The target was a phage protein of the NinX family from Chromobacterium haemolyticum, possibly a single domain of it, and the binder was a nanobody of 121 residues.

Target sequence: MEMNGIETPTLTGAALDYAVAVASGQKNPQPGLDGGCVVSHGHTLHRFCPSTEWAHGGPLLDKFAVSVTPLSDAQWRAEEFITHETALGDEYLVATMRCIVMAELGQIVKVPEQLCRRDST

Starting nanobody: EVQLVESGGGLVQAGGFLRLSCELRGSTFGDSIFAWFRQAPGKEREFVAGMSWSTRYAEFVKGRFTISRDNAKSTVYLQMSSLKPEDTAIYFCARRRPYTEDSPGRSEVYWGRGTQVTVSS

The site centred on the target's stretch from E80 to E85, which holds the hydrophobic F81 and I82. Around it lay S24 to K27, D62 to F64 and A103 to G106. Nanobody residues are numbered sequentially, with no antibody scheme.

All structures, and every verdict on whether a change helped, hurt or preserved binding, came from computation rather than experiment. Each mutant was built on and compared with the reference, the best design so far, which was at first the starting nanobody.

The first mutant, R56V + Y99E + E101L, was predicted to bind far more weakly. In the reference, R56 of CDR2 lay against the target's T83 and H84, while Y99 of CDR3 rested on S24, K63 and F64 and made a backbone hydrogen bond to E104. The nanobody's E101 only grazed S24 to Q26. The mutant could not be placed reliably on the target, and no single change could be blamed.

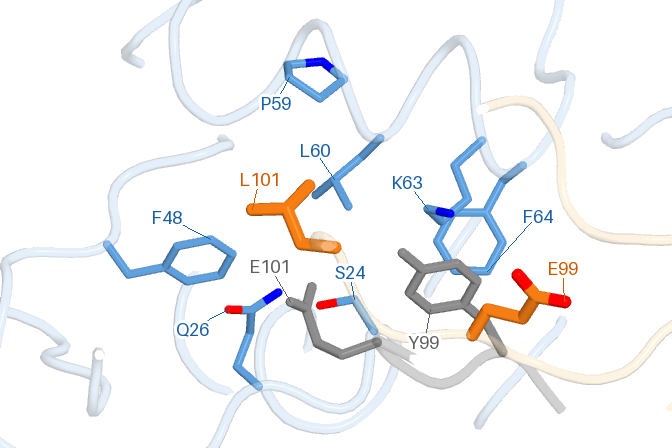
Y99E and E101L near the target's S24, Q26, K63 and F64, with old side chains gray, new ones orange and target residues blue. Here and below, any dashes link polar atoms that lie close in one sampled model; the text goes by what most predictions agree on, which may be fewer bonds.

G50→D in CDR2 brought a large predicted loss. The glycine had just brushed the target's I82 and T83, and with aspartate no dependable complex emerged. Burying a charge there was probably costly.

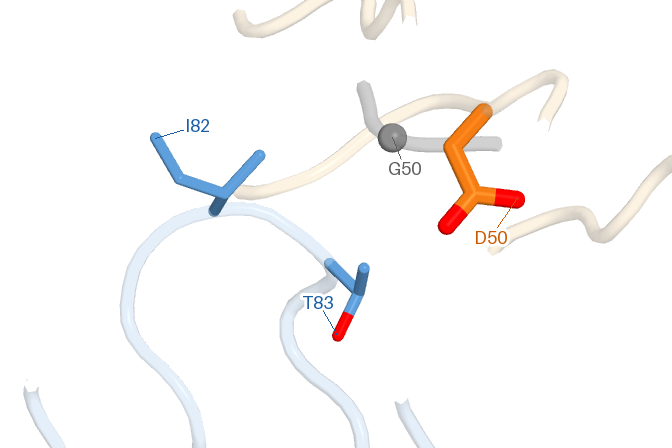
G50D beside the target's I82 and T83.

With A35→V in CDR1, the modelled interface deteriorated sharply. Alanine had sat against the target's I82, and the valine mutant found no convincing fit. Although valine is also hydrophobic, its branched side chain may have needed more room than was available.

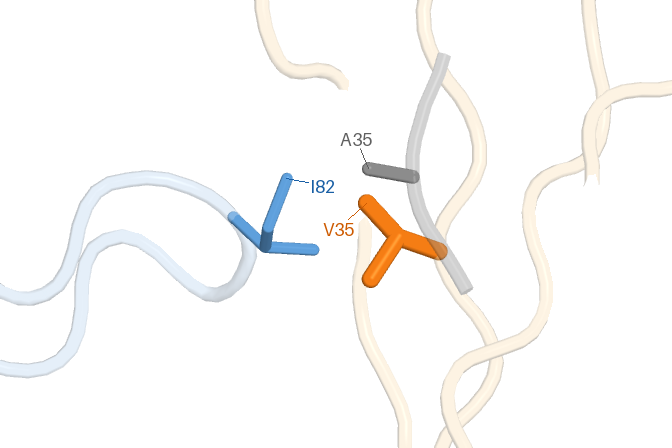
A35V beside the target's I82.

A35→S was predicted to be harmless, with no advantage that would replace the reference. Serine kept the contact with the target's I82 and added a hydrogen bond to its backbone. That bond perhaps only repaid the cost of taking a hydroxyl out of water.

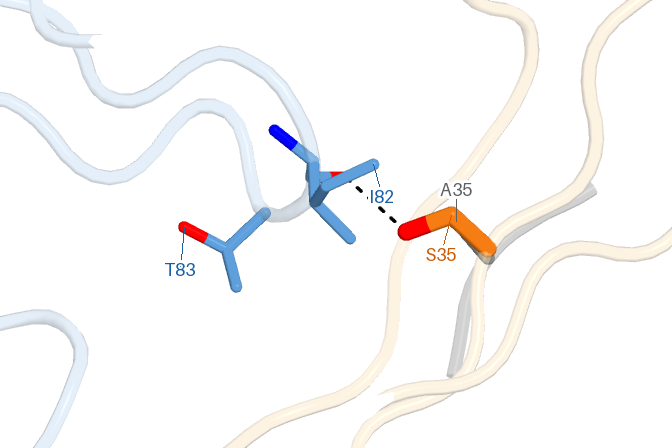
A35S with the target's I82 and T83.

A35→Q was predicted to weaken binding greatly. The snug alanine contact with the target's I82 gave way to an uncertain binding mode. Since serine was tolerated and valine was not, size seemed to matter more here than polarity.

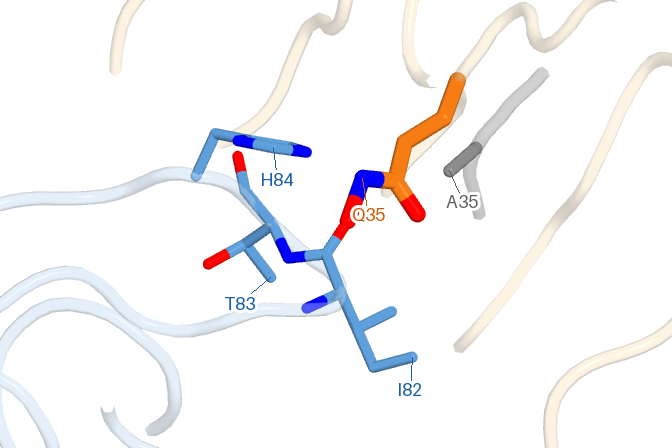
A35Q with the target's I82, T83 and H84.

P98→Y in CDR3 gave a predicted gain and became the reference. Proline had scarcely reached the target's E104, whereas tyrosine lay against it. The added surface apparently outweighed the loss of the salt bridge from the nanobody's R106 to the target's D62.

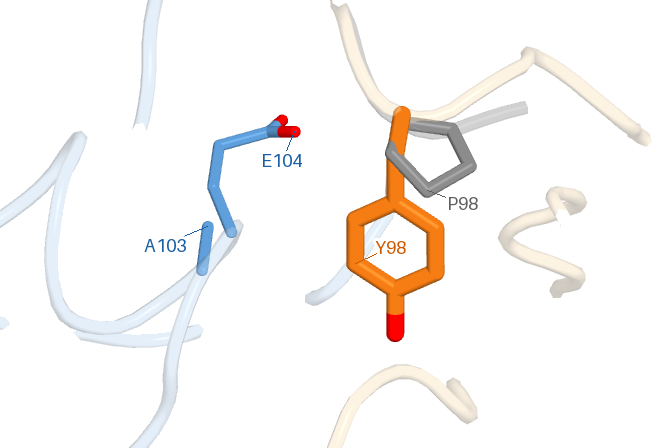
P98Y beside the target's A103 and E104.

S52→D + S107→L + V109→I was predicted to be very harmful. S52 of CDR2 had rested on the target's T83, and in CDR3, S107 had lightly touched K63 while V109 lay on I82. No trustworthy complex was obtained. Either the new charge or the extra bulk could have been responsible.

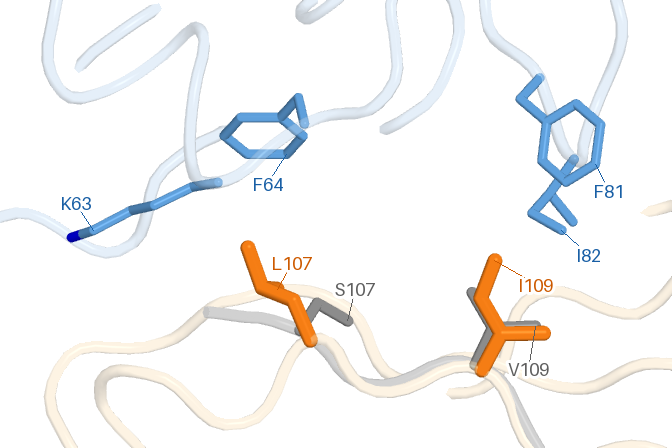
V109I and S107L, overlaid on the earlier design's pose, with the target's K63, F64, F81 and I82.

For A94→L, at the base of CDR3, the prediction was much weaker binding. Leucine pressed on the target's I82, which alanine had hardly touched. However, the nanobody's F37 lost its contact with I82, R96 its salt bridge to E80, and Y99 its hydrogen bond to K63. The larger side chain seemed to win its own contact by displacing others.

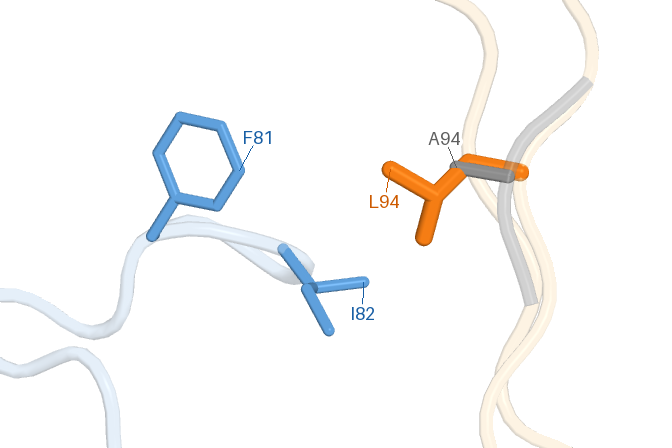
A94L with the target's F81 and I82.

The modelled interface improved with S52→G, which was carried forward. Serine had lain against the target's T83, while glycine made no lasting contact. The contacts did not explain the gain, though glycine may have let CDR2 settle more comfortably.

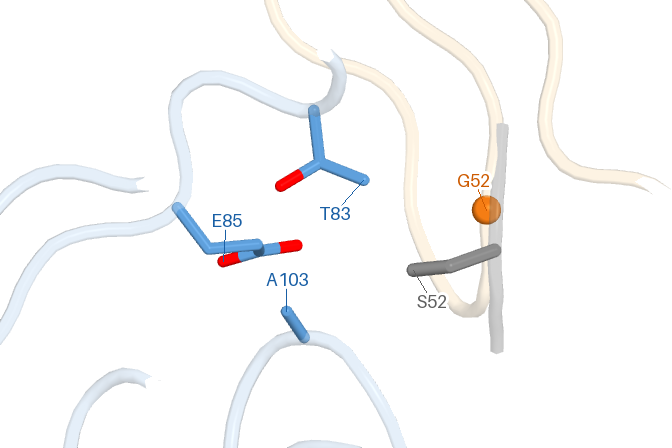
S52G with the target's T83, E85 and A103.

G50→S was predicted to strengthen binding and also entered the reference. Where glycine had made only glancing contact, serine rested on the target's T83 and hydrogen-bonded to its backbone, although the nanobody's R56 lost touch with H84. A small, neutral hydrogen-bond donor appeared to suit a spot that had not accepted aspartate.

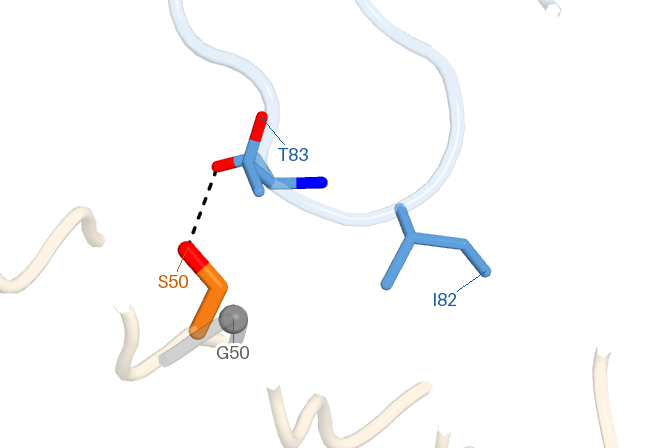
G50S beside the target's I82 and T83.

R96→K in CDR3 produced a large predicted loss. Like arginine, lysine formed salt bridges with the target's E80 and E104 and touched I82, so the contacts alone gave no explanation. Arginine's broad, flat guanidinium group may have engaged the glutamates better than lysine's compact amine.

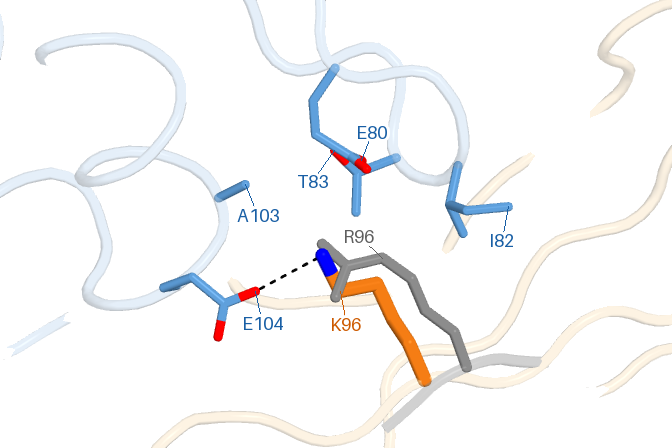
R96K with the target's E80, I82, T83, A103 and E104.

The Y98→T mutant was predicted to bind more weakly. Threonine fell almost out of reach of the target's E104, much as proline had. This supported the idea that tyrosine helped by covering that residue.

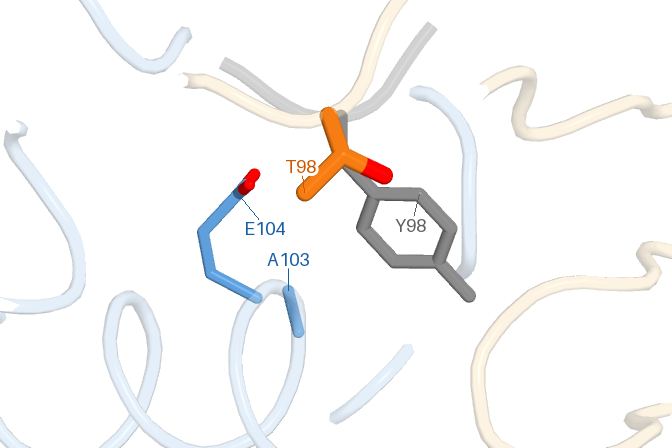
Y98T beside the target's A103 and E104.

Y99→A left predicted binding about the same, and the reference kept its tyrosine. Alanine gave up the contacts with the target's S24 and K63 but still touched F64 and retained the backbone hydrogen bond to E104. The ring therefore seemed dispensable.

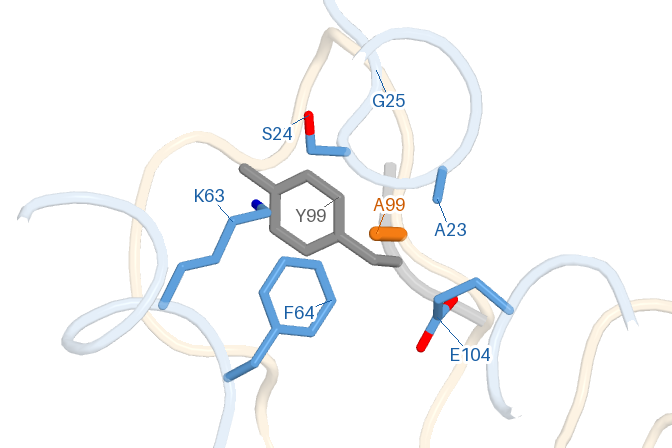
Y99A with the target's S24, K63, F64 and E104.

W53→V + Y99→A + P104→S was predicted to bind more tightly and became the reference. In CDR2, valine kept tryptophan's contacts with the target's L105 and G106, but lost its contact and hydrogen bond with E104. A99 held on to S24, F64 and the backbone bond to E104 while releasing K63. In CDR3, the new S104 grazed the target's K63, where proline had made no steady contact.

Elsewhere, the nanobody's E101 shifted from the target's G25 to K27, and S54 lost its hydrogen bond to E85. Because Y99→A alone had been neutral, the gain probably involved one or both of the other changes, but their shares could not be separated.

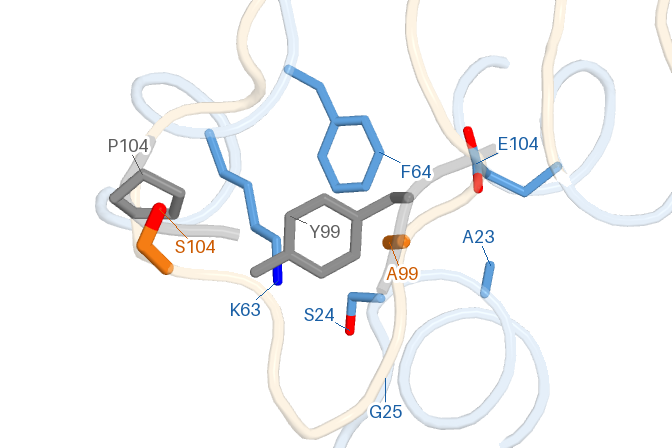
Y99A and P104S with the target's S24, K63, F64 and E104.

R106→Y in CDR3 made little predicted difference and was not kept. Arginine's salt bridge to the target's D62, present again in this reference, was exchanged for packing against K63, F64 and A65. Tyrosine also made a backbone-to-backbone hydrogen bond with K63, while the nanobody's S107 lost its own. The trade appeared roughly even.

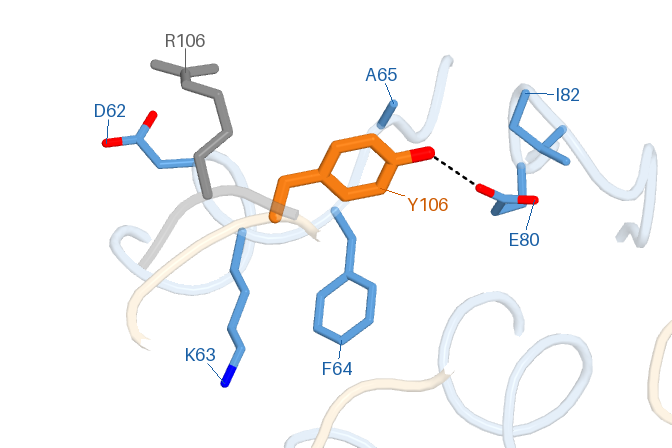
R106Y with the target's D62, K63, F64 and A65.

A35→M + S50→Q + R96→K was predicted to weaken binding severely. The original residues had supplied contact with the target's I82, the hydrogen bond to T83 and the salt bridges to E80 and E104, and the mutant had no reliable placement. Lysine at 96 had already fared badly alone, and the longer side chains at 35 and 50 may have added crowding.

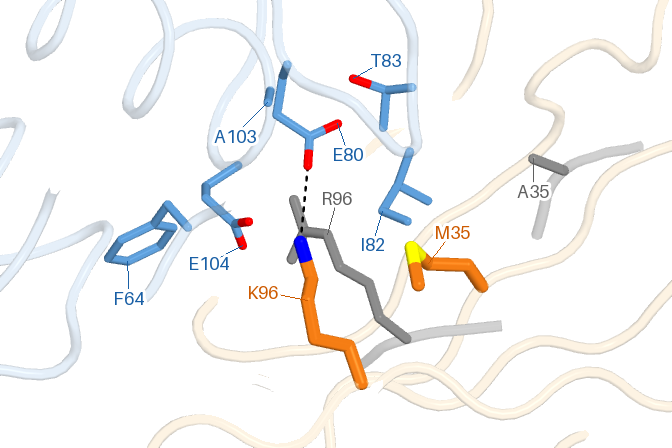
R96K and A35M with the target's E80, I82, T83 and E104.

A large predicted loss followed R56→K + A94→M + Y98→L. In the reference, R56 lay on the target's E85, A94 skimmed I82 and Y98 covered E104. The mutant yielded no credible complex. Bulk at 94 was a plausible cause, given the earlier leucine, but this mutant did not isolate it.

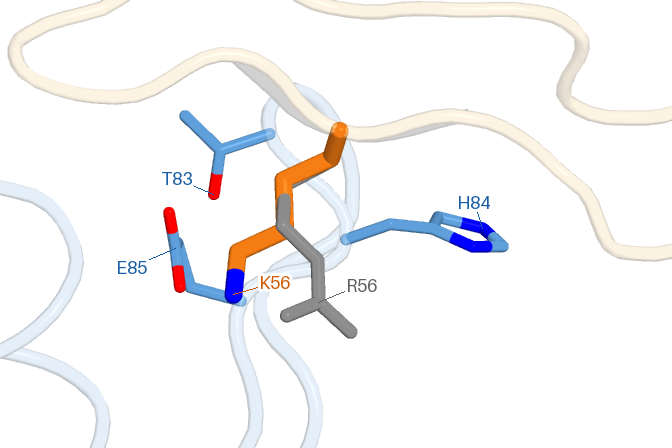
R56K, overlaid on the earlier design's pose, with the target's T83, H84 and E85.

A99→P was predicted to be harmful. Proline touched the target's K63 as well as S24 and F64, and the nanobody's S103 gained a hydrogen bond to K63, but the backbone bond to the target's E104 disappeared. Proline has no amide hydrogen to donate and stiffens the chain, which could explain why it did worse than either tyrosine or alanine.

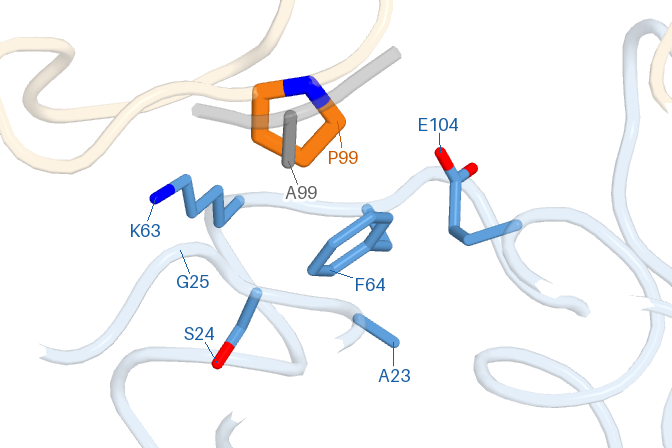
A99P with the target's S24, K63, F64 and E104.

The best design overall carried G50→S + S52→G + W53→V + P98→Y + Y99→A + P104→S. It was predicted to bind far more tightly than the starting nanobody, and its interface was modelled with confidence.

Final nanobody: EVQLVESGGGLVQAGGFLRLSCELRGSTFGDSIFAWFRQAPGKEREFVASMGVSTRYAEFVKGRFTISRDNAKSTVYLQMSSLKPEDTAIYFCARRRYATEDSSGRSEVYWGRGTQVTVSS

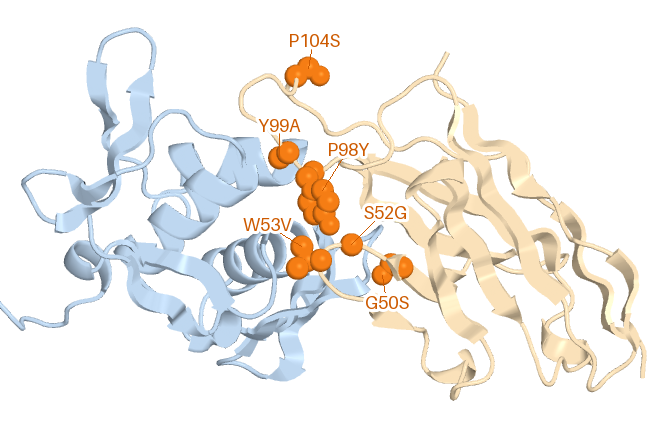
The final complex, with the target pale blue, the nanobody pale orange and side chains that differ from the start as orange spheres.

The predictions favored a close, uncrowded fit around the target's F81, I82 and T83. The nanobody's I33, F37, F47, V109 and W111 provided hydrophobic cover there, though none was changed on its own. Among them, small residues did best: alanine or serine at 35, alanine at 94, glycine at 52, and serine at 50 to bond with the backbone of T83.

Around the target's E80 and E104, the models preferred arginine at nanobody position 96, tyrosine at 98, and a residue at 99 able to keep the backbone hydrogen bond, for which alanine sufficed. Position 106 accepted either arginine facing the target's D62 or tyrosine lying along K63 to A65. Valine at 53 and serine at 104 were supported only as part of a combination. The predictions argued against bulk at 35 or 94, aspartate at 50, lysine at 96, a short side chain at 98 and proline at 99.